Mutating an antibody Fv against a DUF1048 domain-containing protein

The surface covered by the binder was a mostly helical face of a DUF1048 domain-containing protein from Actinomycetes, rich in aspartate and glutamate and interspersed with hydrophobic side chains. All structures and binding effects described here were inferred by computation, not observed.

Target sequence: MFVTDMIEQKKHFKRYKARKEQLPKPYRKVMDAVERYFWNFASAKGDSVLRLLDDTLDLMEQAAADSTAIRDIVGDDPVEFAEELMRNYPETLWIDKERERLTKTINGIAGDHDDRGPAAR

Starting Fv: VH: QVQLQQSGAEVKKPGESLKISCEASGYSFGLNYIGWVRQMPGKGLEWMGIILPIISEARYSPPFQGQVTITADRSITTAYLEWSSLKASDTAMYYCAREPFPGRIPGADPWGQGTLVTVSS VL: DIQMTQSPDSLAVSLGERATINCESSQTVLSSSSQRNRLAWYQQKPGQPPKLLISWASTRASGVPDRFSGSGSGTSFTLTISSLQAEDVAVYYCQQGKHRPLTFGQGTRLEIK

This is the structural model for those sequences.
């Protein structure tokens, strides 16, 4: 079952790459840049990145079909553009998950060992 | 000319379902967020959630998660707000508005004219 | 969630005088990458939808008269109407655009004294 899922994900990514190569060059370069940014934050557990990539590619394909200028897509803040897209897929934000895990772990340890509380300060 | 035209006022009873609409014109519907805002009688504006029509998944403010469904139909450039079971507390004015991507100028523009929903026994 | 608090809840100002409305956020709304504050102001007249007045805390939207200006940074913002006109009677809202949910202030009702 899980091996079958990995095979399907590889086929999916190949189709994604083929679609991306069909983009007009300016849109393809934007897609390449945001994809590279997304991979820096991808969860090891996720096919969520494939959904994020598909939806972002759909957006770029539609923008190209409509002749929408790149500035009108990404605006003046490309990092905010990319991160907003990622927020549609919260499971892709592994660093936030790791931050939350660290916080919960430490708070659990400190709470278990600190019976004195704030008054001991 | 960019416009958002909402469906007409509704008078409903508790427990009934309802789906109100927001028809967009004059811009690339798929490439712009549509947000929904509630205004209870005599109260302020409450951000409910958004959808990017080319991306099929909506995002909600916590009080509205699981309480309403936001959808979009790109073939008729229309967004929807839906309740499966209305409550009297759902009595309010509901606005749709075009929301920018985070990398673009902040602020919703334009707004629909509003749809008054009255839920009473 | 970022809480937006406006003050005052209502005010009355004489025609031709200055009106000042404050908005405070519970967290910074500054975009680190653009170094601009993601804050908007809206005007809502009775029976009408809100109308965008100000973007980026201080940039007037198209068609908005010069008497409207916005200022502030970080967590504290101000909308100023330099010379109040009769048509400015409305409820004014701030909204942060930094983090979802994109919360509004509770509103400030502006009346003519």
């Amino acid at each position: 079952m899980f091996v079958t899922d990995m095979i399907e994900q590889k086929k999916h990514f190949k189709r994604y790459k083929a679609r991306k190569e069909q983009l007009p060059k300016p849109y393809r370069k934007v897609m390449d840049a945001v994809e590279r940014y997304f991979w820096n934050f991808a969860s090891a557990k996720g096919d969520s990145v494939l959904r994020l990539l598909d939806d972002t590619l759909d957006l770029m394909e539609q923008a190209a079909a409509d002749s929408t200028a790149i500035r009108d897509i990404v605006g003046d803040d490309p990092v905010e553009f990319a991160e907003e897209l990622m927020r549609n897929y919260p499971e892709t934000l592994w660093i936030d998950k790791e931050r939350e895990r660290l916080t919960k772990t430490i708070n659990g340890i400190a709470g278990d060992h600190d019976d004195r509380g704030p008054a001991a300060r | 000319q960019v416009q958002l035209q909402q469906s007409g006022a509704e008078v409903k009873k508790p427990g009934e379902s309802l789906k109100i609409s927001c028809e967009a014109s004059g811009y690339s519907f798929g490439l712009n967020y549509i947000g929904w805002v509630r205004q209870m009688p005599g109260k302020g504006l409450e951000w409910m959630g958004i959808i990017l029509p080319i991306i099929s998944e909506a995002r909600y403010s916590p009080p509205f998660q699981g309480q309403v469904t936001i959808t979009a139909d790109r073939s008729i450039t229309t967004a929807y707000l839906e309740w499966s079971s209305l409550k009297a507390s759902d009595t309010a004015m509901y606005y749709c508005a075009r929301e920018p991507f985070p990398g673009r100028i902040p602020g919703a523009d334009p707004w629909g004219q509003g749809t008054l929903v009255t839920v009473s026994s | 969630d970022i809480q937006m608090t406006q003050s005052p809840d209502s005010l009355a100002v004489s025609l031709g005088e200055r009106a000042t409305i404050n908005c405070e956020s519970s967290q910074t709304v500054l975009s680190s990458s653009s170094q601009r504050n993601r804050l908007a102001w809206y005007q809502q007249k009775p029976g009408q939808p809100p109308k965008l007045l100000i973007s980026w805390a201080s940039t007037r939207a198209s068609g908005v008269p010069d008497r409207f200006s916005g200022s502030g940074s970080g967590t504290s913002f101000t909308l100023t109407i330099s010379s109040l006109q009769a048509e400015d009677v409305a409820v004014y809202y701030c909204q942060q655009g930094k983090h979802r949910p994109l919360t509004f202030g509770q509103g400030t009702r502006l009346e003519i004294k």

Numbering runs sequentially along each chain. Binder residues are labelled VH or VL, and unlabelled residues are the target's. Each mutant was compared with the parent, the best design up to that point.

The starting Fv could not be reliably placed on the target, so none of the residues replaced in VH L31F + VH F101Y + VL R100Y had known contacts. This mutant was predicted to bind more weakly. It also lacked a reliable pose, leaving the loss unexplained.

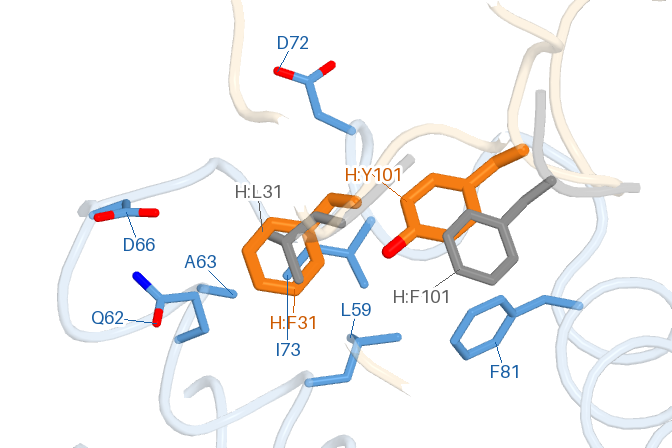
VH L31F + VH F101Y near target L59, Q62, I73 and F81, with old side chains gray, new ones orange and target residues blue. The close-ups each come from a single predicted structure, whose polar contacts are dashed; the discussion ignores those that don't recur across predictions.

VH S28H + VH L52Y enlarged residues in CDR-H1 and CDR-H2, again with no known partners. The result was a predicted loss, with no dependable model to suggest why.

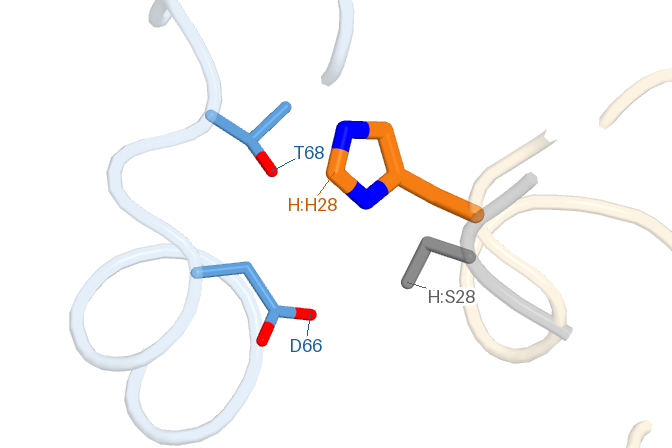
VH S28H near target D66 and T68.

VH R104Y + VL S31A replaced a CDR-H3 arginine and a CDR-L1 serine, neither yet placed. The pair was predicted to be harmless but was not kept. VH Y104 packed against D72 and hydrogen-bonded to it, while VL A31 made no lasting contact.

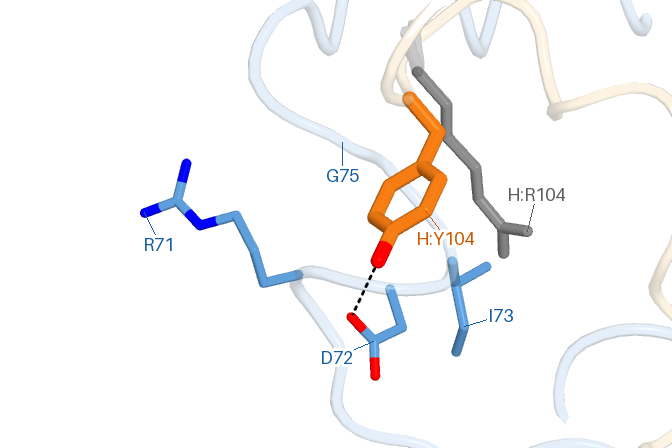
VH R104Y near target R71, D72, I73 and G75.

VH R104W put a larger aromatic in place of the same arginine. Predicted binding was essentially unchanged, and the pose remained uncertain.

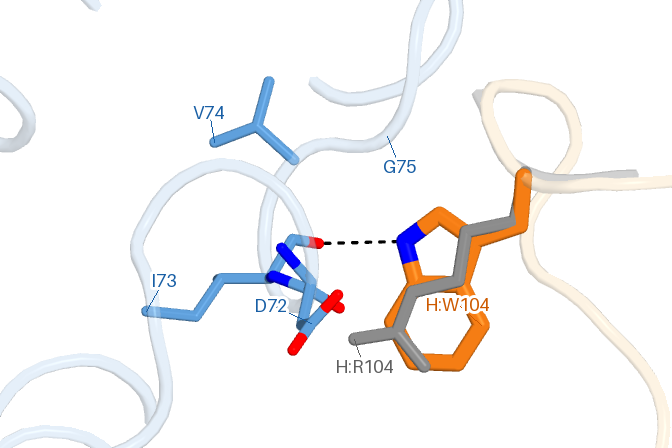
VH R104W near target D72, I73, V74 and G75.

VH I55A + VH P102Q altered CDR-H2 and CDR-H3 residues whose contacts were still undefined. This too was predicted to be neutral and gave no reliable pose, so the starting Fv remained the parent.

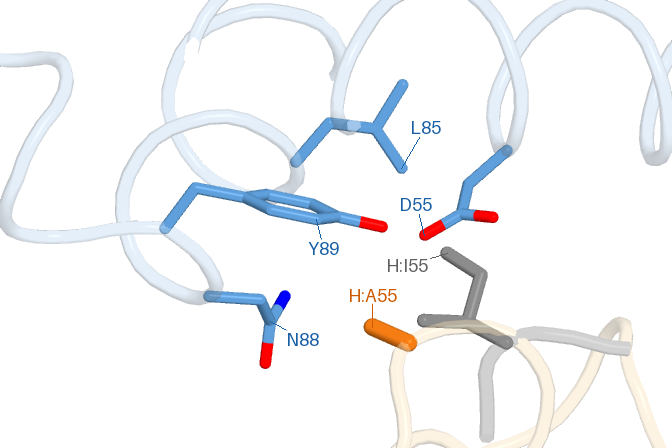
VH I55A near target D55, L85, N88 and Y89.

VL S31R gave the unplaced CDR-L1 serine a long, positive side chain. The mutant was predicted to bind more tightly and became the parent. It now had a credible pose, although the arginine's one clear interaction was an unfavorable approach to R87. Attraction to the surrounding acidic residues may have outweighed that repulsion.

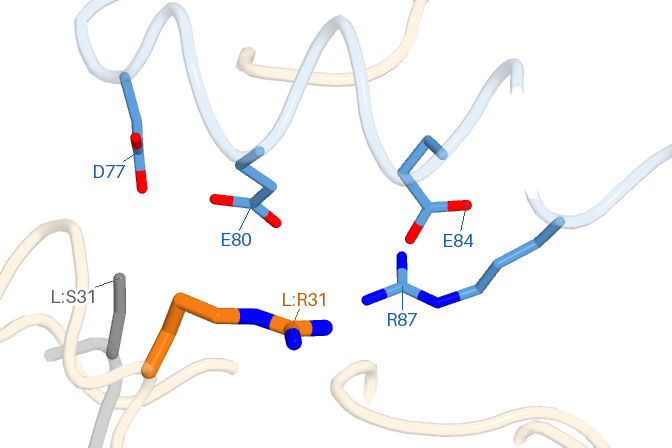
VL S31R among target D77, E80, E84 and R87.

In VH I54T + VL S33T, the CDR-H2 isoleucine had packed against D58 and Q62, while the CDR-L1 serine had hydrogen-bonded to D77 and touched V79. The pair was predicted to boost binding and was carried forward. VL T33 kept both contacts, and VH T54 lay against D58 and L59. VH L52 and VH I55 also gained L59 as VH F101 left it, and VH L31 reached T68. The smaller threonine may have let CDR-H2 settle around L59, but neither mutation was tested alone.

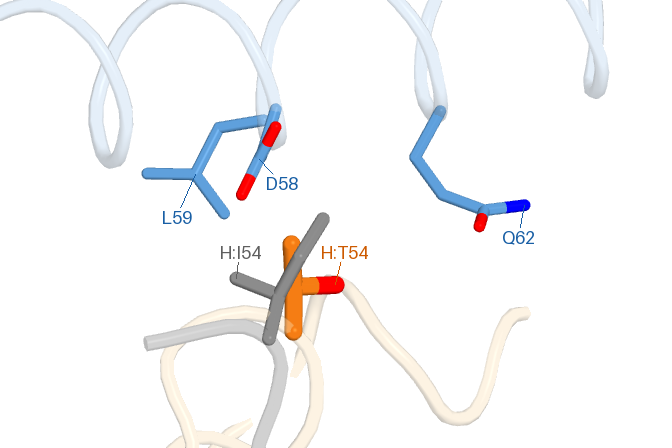
VH I54T beside target D58, L59 and Q62.

VH F101L + VH G103V + VL R100K replaced a phenylalanine resting on F81, E84 and L85, a glycine with a backbone hydrogen bond to D76, and a CDR-L3 arginine salt-bridged to E84. No appreciable change in binding was predicted, and the parent stayed. VH L101 moved to I73, VH V103 packed on E80 and F81, and the lysine preserved the salt bridge. The new packing may simply have offset the old.

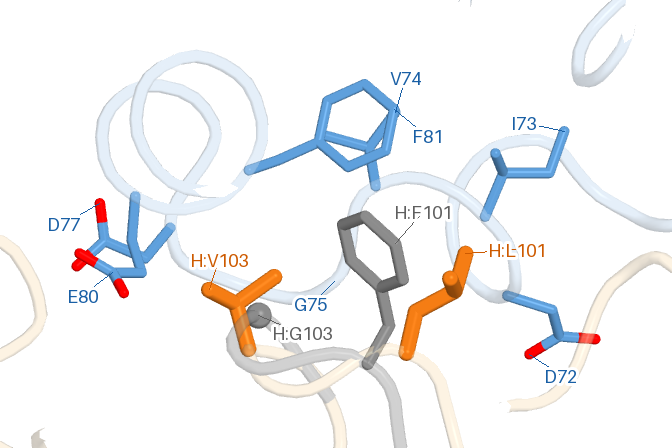
VH G103V + VH F101L near target I73, E80 and F81.

VH I55R + VH P102L + VH G103P changed an isoleucine lying on D55 and L59, a proline lying on E80 and E84, and the same glycine. This mutant was expected to be a much weaker binder, and it could no longer be placed reliably. Arginine may have suited L59 poorly, and proline may have distorted CDR-H3, but their effects could not be separated.

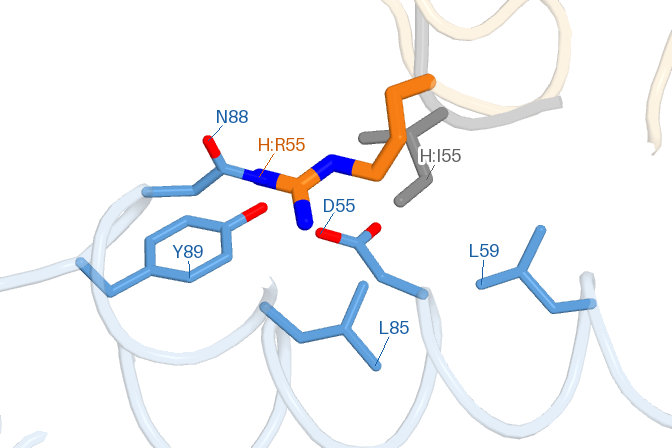
VH I55R laid onto the parent's pose, near target D55, L59 and L85.

VL S34D + VL R100K replaced a CDR-L1 serine touching D77 and the arginine paired with E84. A large loss was predicted. The lysine again held its salt bridge, but VL D34 made no stable contact, and the pose shifted, taking VH L52 and VH I55 off L59. Because the lysine had appeared in a neutral mutant, the likelier cause was repulsion between the new aspartate and the acidic surface.

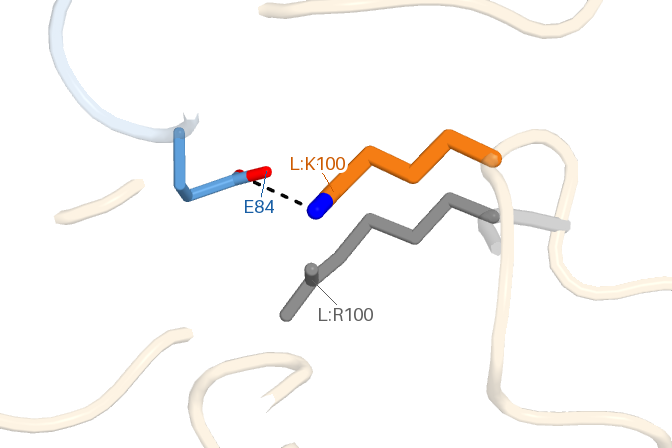
VL R100K beside target E84.

VH I105R changed a CDR-H3 residue with no persistent target contact. It was predicted to be harmless and was not retained. The arginine found no partner either, while VH F101 traded E84 and L85 for L59. Added positive charge apparently did little without an acid to pair with.

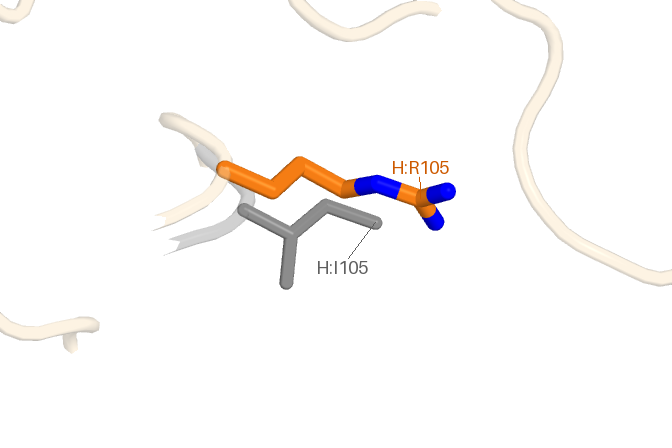
VH I105R, with no target residue close enough to draw.

VH L31D + VL R36I + VL R100P replaced a leucine packed against L59, Q62, A63 and T68, and two arginines salt-bridged to D76 and E84, respectively. The combination was predicted to diminish binding sharply, and no reliable pose survived. It probably suffered from removing two positive charges while putting a negative one at a partly hydrophobic site.

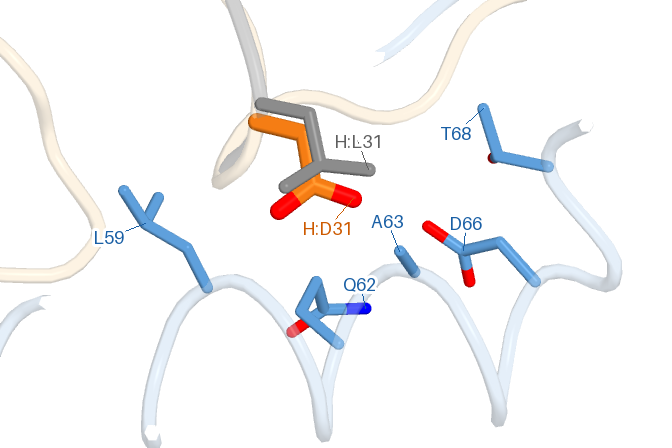
VH L31D laid onto the parent's pose, near target L59, Q62, A63, D66 and T68.

VL H99E altered a CDR-L3 histidine that did not consistently touch the target. It was predicted to be helpful and joined the parent. The glutamate made no steady contact either, so the interface offered no explanation.

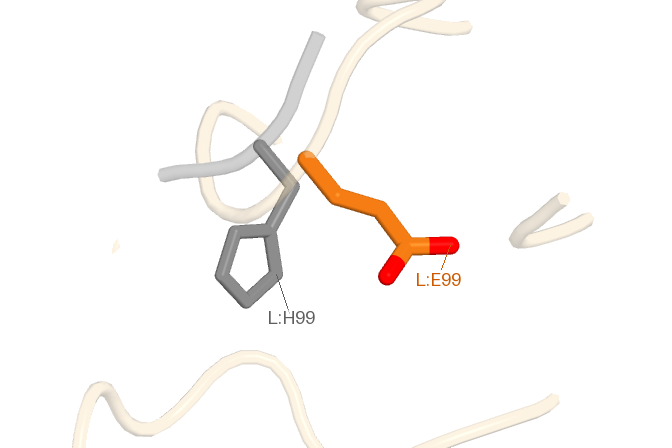
VL H99E, with no target residue close enough to draw.

VH E57M + VH P100G changed residues in CDR-H2 and CDR-H3, neither with a stable target contact. The mutant gave a predicted gain and became the parent. The new residues made no steady contacts here, but their neighbors rearranged. VH R59 exchanged a salt bridge with E84 for a hydrogen bond to the N88 backbone, VH F101 moved from F81 to D72, VH P102 reached L85, and VH G103 lost its bond to D76. Removing an acid or loosening CDR-H3 could have been responsible.

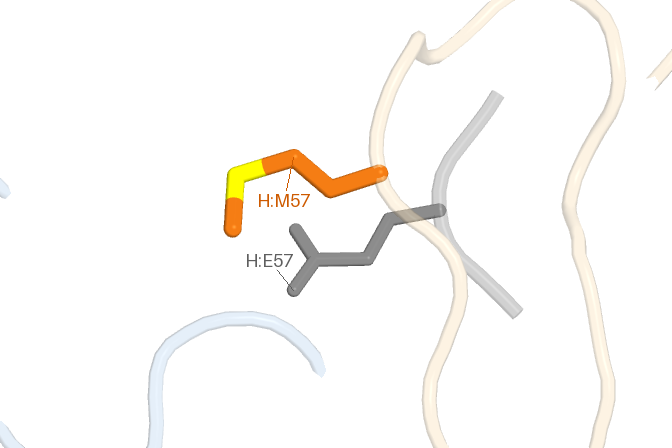
VH E57M, with no target residue close enough to draw.

VH L31Y + VH I105Q + VL R36H replaced the leucine on L59, Q62, A63 and T68, an isoleucine now touching E84, and the arginine paired with D76. This mutant was expected to be a stronger binder and was kept. VH Y31 still packed on L59, A63 and T68, and added hydrogen bonds to D66 and the backbone of Q62 and A63. VH Q105 had no lasting contact, and VL H36 only grazed D77 and E80. Tyrosine, offering both a ring and a hydroxyl, was the plausible source of the gain, though it was not tested alone.

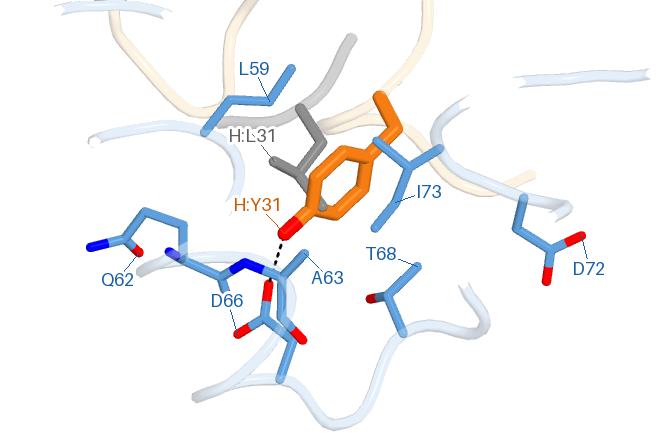
VH L31Y among target L59, Q62, A63, D66 and T68.

That mutant was the best overall, with a confidently modelled interface and far stronger predicted binding than the starting Fv. It carried VH L31Y + VH I54T + VH E57M + VH P100G + VH I105Q and VL S31R + VL S33T + VL R36H + VL H99E.

Final Fv: VH: QVQLQQSGAEVKKPGESLKISCEASGYSFGYNYIGWVRQMPGKGLEWMGIILPTISMARYSPPFQGQVTITADRSITTAYLEWSSLKASDTAMYYCAREGFPGRQPGADPWGQGTLVTVSS VL: DIQMTQSPDSLAVSLGERATINCESSQTVLRSTSQHNRLAWYQQKPGQPPKLLISWASTRASGVPDRFSGSGSGTSFTLTISSLQAEDVAVYYCQQGKERPLTFGQGTRLEIK

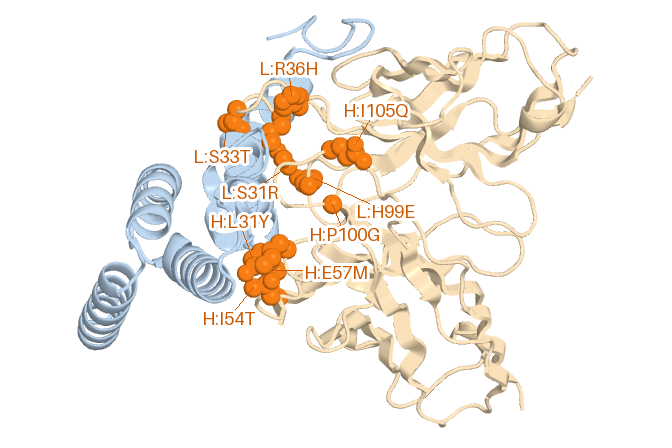
The final complex, with the target pale blue, the binder pale orange and side chains that differ from the start as orange spheres.

The predictions favored positive side chains placed directly against the target's acids: VL R31 and VL R38 on E80 and E84, VL R100 on E84, where lysine also formed the bridge, and framework VH R74 on D66. Small hydroxyl residues suited the edge of this acidic patch, with VL T33 bonding to E83 and VL S34 to E80. The nonpolar spots were best covered by VH Y31, VH T54 and VH I55 around L59, VH F101 on I73 and VH P102 on F81, while VH Y33, VH R59 and VL R100 hydrogen-bonded to N88. On the evidence of combined mutations, the predictions argued against aspartate at VL 34 or VH 31, removing the positive charge at VL 100, and introducing arginine at VH 55 together with leucine and proline at VH 102 and VH 103.